# Fitting a nanobody to an Agreia Aha1-like protein

The target, an Activator of Hsp90 ATPase homologue 1/2-like C-terminal domain-containing protein from Agreia: MADYSRPNTSAGWDVGVRQTVLGSRKAVWAFLVGEGLPLWLGKTTKLPLVKGAAYETDDDITGRVLSVQPGVDLRVSWRPGEWNHDSTLQLSLKEADGATTISFHQQKLTSRDERKMMLGRWKGVASDLEKALKRQAK

The starting nanobody: QVQLVESGGGLVQPGGSLRLSCAASGFTFSKAMMNWYRQVPGQGLEWVTSIDPSGDDFYADSVKGRFTVSRDNPKSTVSLQMNSLKPEDTGVYYCMANIRGPEDIDHWGQGTQVTVSS

The site runs from the target's helical Arg25 and Lys26, across Gln69 and Pro70, to a hydrophobic loop carrying Leu49 and Val50. Numbering is sequential along each chain, and residues are the nanobody's unless marked as the target's. None of these binders was made or tested; structures and outcomes alike are computed.

## CDR2 and its neighbors

Q: Does Asp56Phe + Phe58Tyr make a better binder?

A: No, a far worse one is predicted. Asp56 originally forms a salt bridge with target Arg25, while Phe58 nestles among target Arg25, Lys26, Trp29, Pro70 and Gly71. The variant cannot be placed reliably, perhaps because an attractive charge is gone.

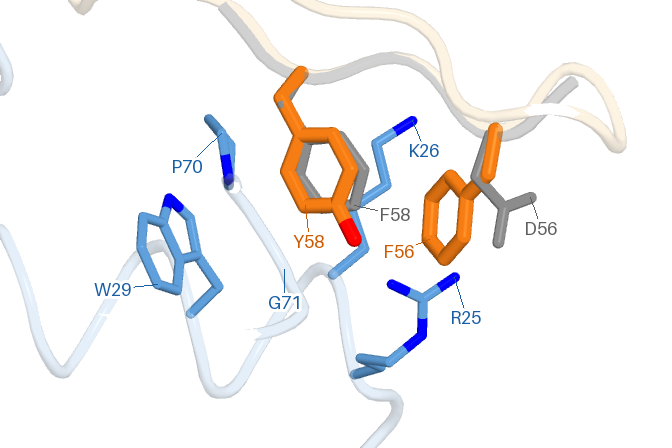
Asp56Phe + Phe58Tyr overlaid on the earlier pose near target Arg25, Lys26 and Trp29, with old side chains gray, new ones orange and target residues blue. Throughout, dashed lines are the polar contacts of just the one model drawn; the text goes by what most predictions agree on, which may be fewer bonds.

Q: Colleagues disagree: does Asn35Glu + Asp52Tyr + Asn98Met + Asp106Ile weaken binding?

A: Yes, predicted binding is far poorer. No dependable pose emerges. Removing Asp52's salt bridge to target Arg25 may contribute, as may putting a charge near target Pro70.

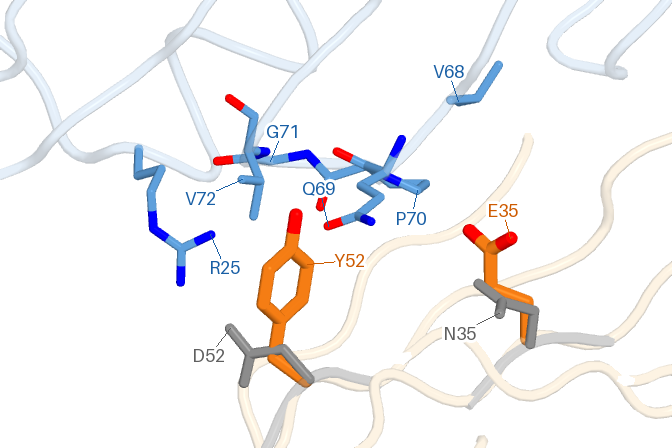
Asp52Tyr + Asn35Glu overlaid on the earlier pose near target Arg25, Gln69 and Pro70.

Q: Is Asn35Thr a tighter or looser binder than the start?

A: Tighter by prediction, so it becomes the current lead. Asn35 only grazes target Pro70, Thr35 makes no lasting contact, and Asn98 stops packing against target Gln69. These contacts don't explain the gain.

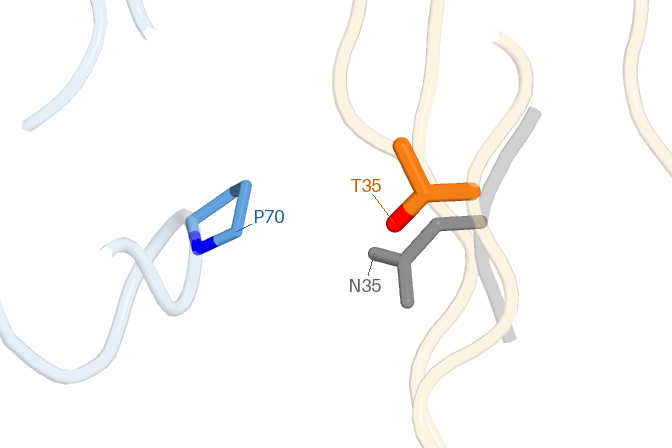
Asn35Thr with target Pro70.

## Around target Gln69 and Asp73

Q: Does Lys31Asp + Met33Tyr + Phe58Val + Arg100Glu improve the current lead?

A: No, it models far worse, without a convincing pose. Arg100 pairs with target Asp73 in the lead, despite target Arg75 nearby. Reversing that charge and shrinking Phe58 are both plausible costs.

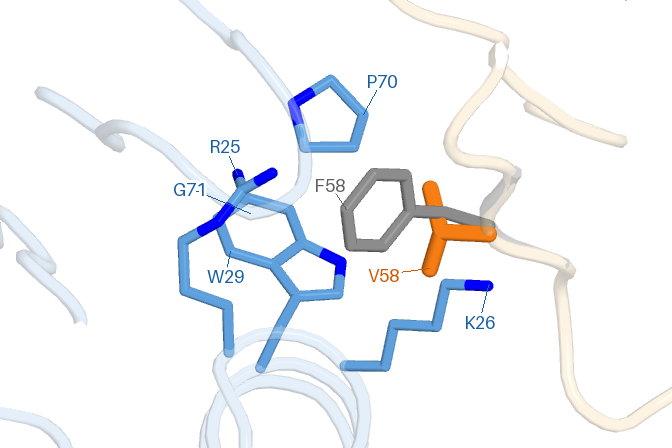
Phe58Val overlaid on the earlier pose near target Lys26, Trp29 and Pro70.

Q: A colleague expects Met33Tyr + Arg100Lys to bind more poorly. Do the predictions agree?

A: Yes, they do. Tyr33 keeps methionine's packing against target Gln69 and Pro70 and hydrogen-bonds to the latter's backbone. However, Lys100 only brushes target Gln69 and lacks arginine's bridge to target Asp73, a loss that may outweigh the new bond.

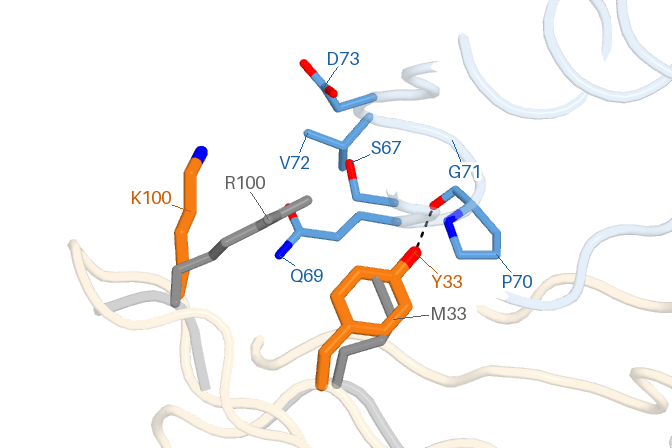
Met33Tyr + Arg100Lys with target Gln69, Pro70 and Asp73.

Q: Is Met33Tyr + Thr35Asn + Asn98Tyr + Ile99Leu tighter or looser?

A: Tighter in the model, and all these swaps carry forward. Tyr33 lies against target Gln69 and Val72, while Tyr98 replaces a hydrogen bond to target Gln69 with packing. The restored Asn35 now hydrogen-bonds to that glutamine, and Leu99 stays clear. Surrounding the glutamine with rings and a polar partner may help, though no swap is isolated.

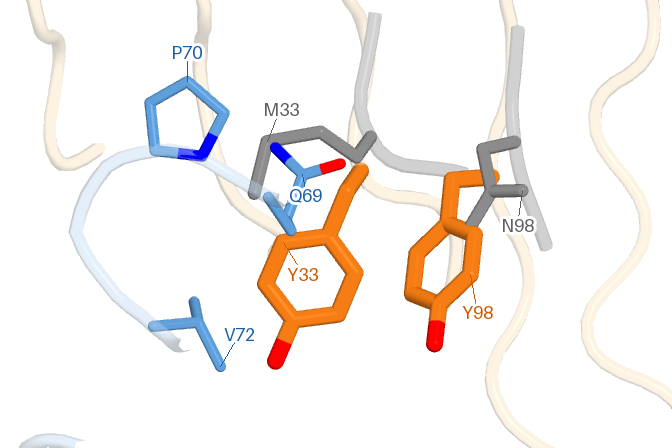
Met33Tyr + Asn98Tyr with target Gln69, Pro70 and Val72.

Q: Does Arg100Tyr make a better binder?

A: No, predicted binding falls sharply. Tyrosine rests on target Val72 but cannot replace the salt bridge to target Asp73, suggesting that this lead relies on the charge pair.

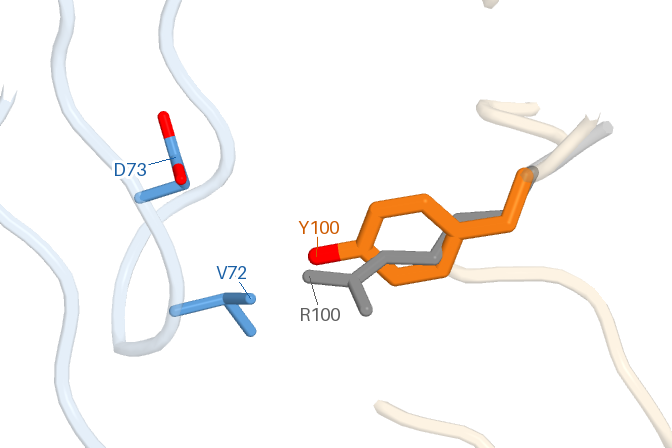
Arg100Tyr with target Val72 and Asp73.

Q: Does Tyr33Trp + Ser50Thr + Arg100Glu + Asp106Gln bind more poorly, as a colleague suspects?

A: No, predicted binding is comparable, and the lead stays. The pose changes, however. Trp33 meets target Gly16, Val17, Arg18 and His105, and Thr50 also touches that histidine. Glu100 pairs with target Arg18, while Gln106 hydrogen-bonds to the backbone of target Gly12 and Asp14. This says little about what the original site tolerates.

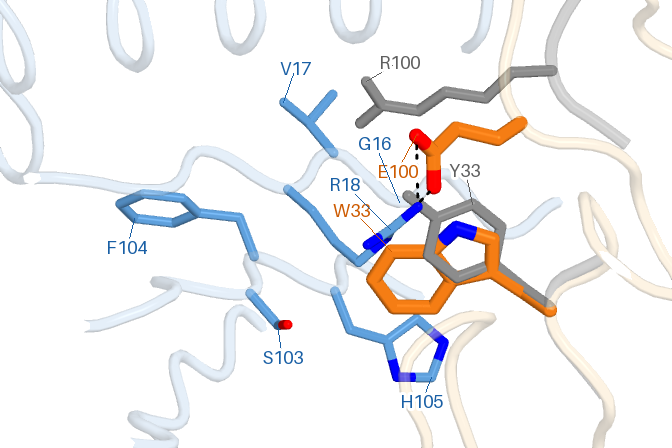
Tyr33Trp + Arg100Glu near target Val17, Arg18 and His105, with the old binder overlaid on the new pose.

Q: Is Arg100Lys tighter or looser than the current lead?

A: Neither; computed affinity is about the same, and arginine stays. Lysine keeps the bridge to target Asp73 here, so charge seems to matter more than shape.

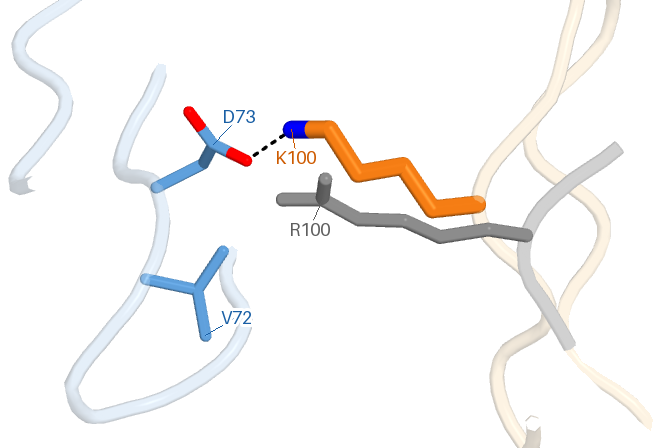
Arg100Lys with target Val72 and Asp73.

## The charged flanks and the center

Q: Does Asp56Thr + Asp57Gln + Arg100Val + Asp106Glu improve binding?

A: No, the prediction is far worse, with no trustworthy pose. The swaps at 56, 57 and 100 remove the charges pairing with target Arg25, Lys26 and Asp73, probably too much attraction to lose together.

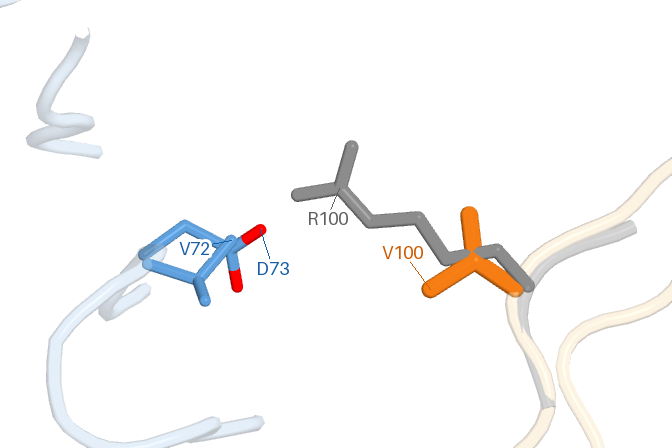
Arg100Val overlaid on the earlier pose near target Val72 and Asp73.

Q: Colleagues are split on Ser50Gln + Asp52Glu. Does binding suffer or not?

A: It suffers badly in the prediction, leaving the pose uncertain. In the lead, Ser50 sits against target Pro70 and Asp52 pairs with target Arg25. Both swaps preserve charge but add length, so crowding is a possible cause.

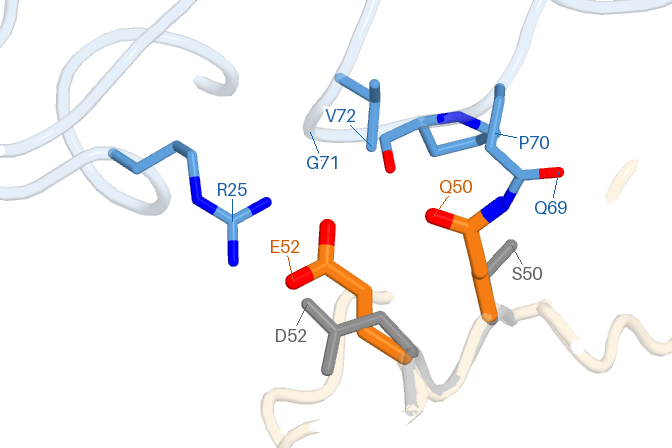
Ser50Gln + Asp52Glu overlaid on the earlier pose near target Arg25 and Pro70.

Q: Is Tyr33Ala + Tyr98Gln tighter or looser?

A: Looser, as modelled. Ala33 still touches target Gln69 but loses target Val72, and Gln98 trades packing for a hydrogen bond to target Val68's backbone. Asp56 and Pro102 gain contacts, but Asn35's hydrogen bond and Arg100's bridge disappear. The larger side chains may help position their neighbors.

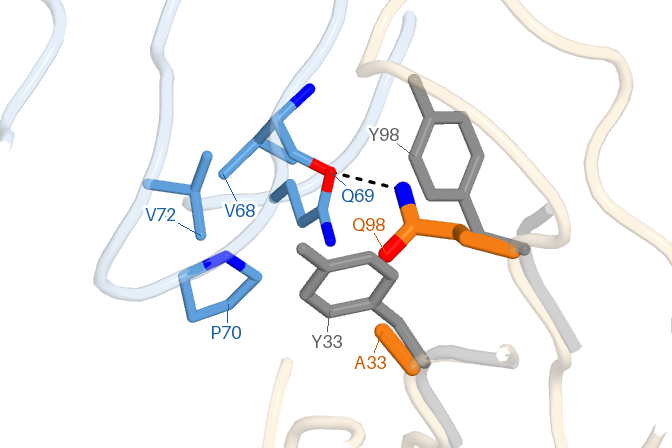
Tyr33Ala + Tyr98Gln with target Val68, Gln69 and Val72.

## Across CDR3 and CDR2

Q: Does Pro102Glu + Ile105Asn make a better binder?

A: Yes, by prediction, and it becomes the current lead. Neither position holds a target contact before or after. Elsewhere, Asp106 gains a bridge to target Lys51, Ser50 eases off target Pro70, and Phe58 leaves target Trp29. The benefit may be indirect, through CDR3's shape.

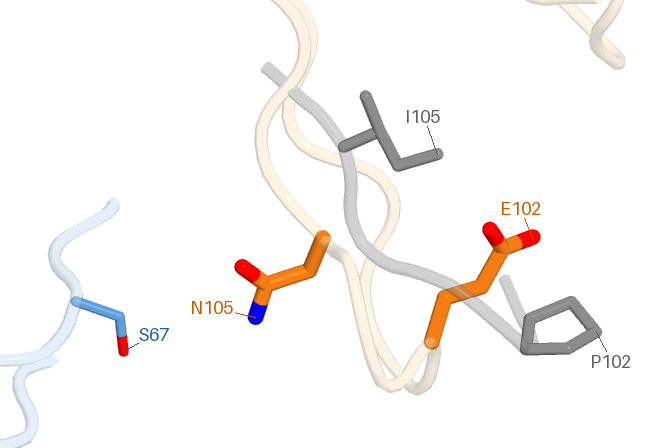
Pro102Glu + Ile105Asn with target Ser67.

Q: One colleague expects poorer binding from Asn35Lys + Ser50Asn + Asp56Glu + Tyr98His, another stronger. Which is it?

A: Far poorer, the model suggests, with no reliable placement. The lead's Asn35 hydrogen-bonds to target Gln69, while Tyr98 lies against that glutamine and bonds to target Asp73. A long, charged Lys35 might disrupt this, but any of the swaps could contribute.

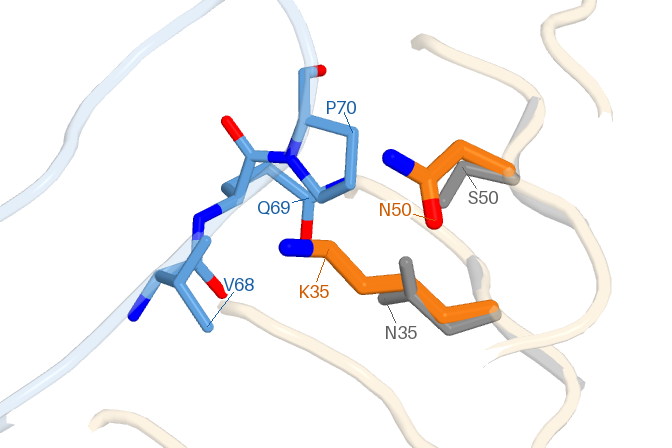
Asn35Lys + Ser50Asn overlaid on the earlier pose near target Val68, Gln69 and Pro70.

Q: Is Phe58Val + Glu103Leu tighter or looser?

A: It is predicted to be looser. Val58 loses phenylalanine's contacts with target Lys26 and Gly71, perhaps because it is too short, and position 103 stays unengaged. Asp56 gains a bridge to target Lys26, but Tyr37 and Trp47 both release target Leu49.

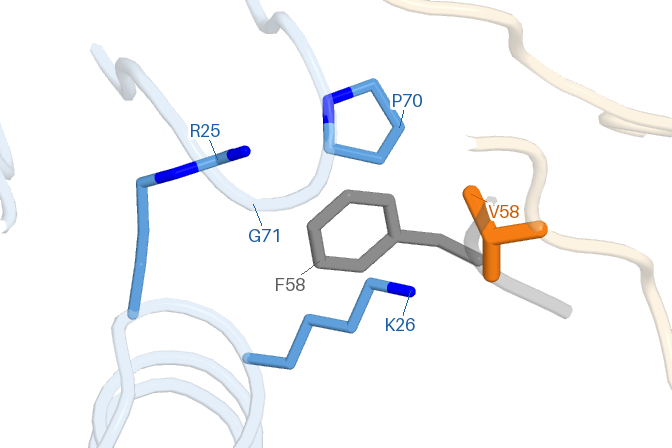
Phe58Val with target Lys26, Pro70 and Gly71.

Q: Does Phe58Leu + Tyr98Lys improve the current lead?

A: Yes, predicted binding improves, and both swaps stay. Leu58 reaches target Lys26 and Pro70, while Lys98 keeps the packing against target Gln69 without tyrosine's bond to target Asp73. Glu103 gains a backbone hydrogen bond with target Ser67, and Asp104 pairs with target Arg75, as Arg100 and Asp106 lose their bridges. Neither swap can be credited alone.

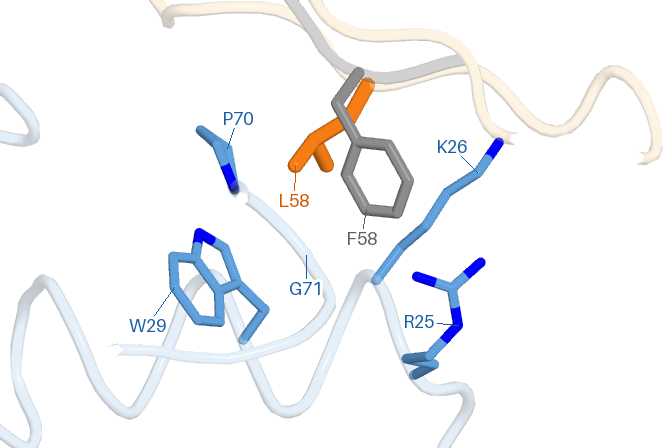
Phe58Leu with target Lys26, Trp29 and Pro70.

## The whole interface

The best design carries Met33Tyr + Phe58Leu + Asn98Lys + Ile99Leu + Pro102Glu + Ile105Asn. It is predicted to bind far better than the start, with a confidently modelled interface.

Its sequence: QVQLVESGGGLVQPGGSLRLSCAASGFTFSKAYMNWYRQVPGQGLEWVTSIDPSGDDLYADSVKGRFTVSRDNPKSTVSLQMNSLKPEDTGVYYCMAKLRGEEDNDHWGQGTQVTVSS

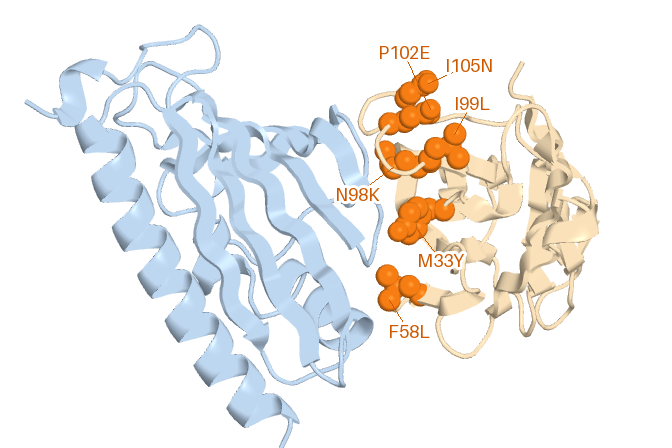
The final complex, with the target pale blue, the binder pale orange and side chains that differ from the start as orange spheres.

The predictions favor acidic residues at 52, 56 and 57, facing target Arg25 and Lys26. Around target Gln69, they favor Tyr33, a hydrogen-bonding Asn35 and a side chain at 98 long enough to pack, such as tyrosine or lysine. Position 58 appears to suit a hydrophobic residue with the reach of leucine or phenylalanine. Framework Tyr37, Leu45 and Trp47, never varied, cover target Leu49 and Val50.

CDR3 seems to benefit from a salt bridge, either from a positive residue at 100 to target Asp73 or from Asp104 to target Arg75. The predictions argue against removing that pairing without a replacement. On the weaker evidence of combined swaps, they also discourage neutralizing CDR2's acids, lengthening 50 and 52 together, or using alanine at 33 or valine at 58.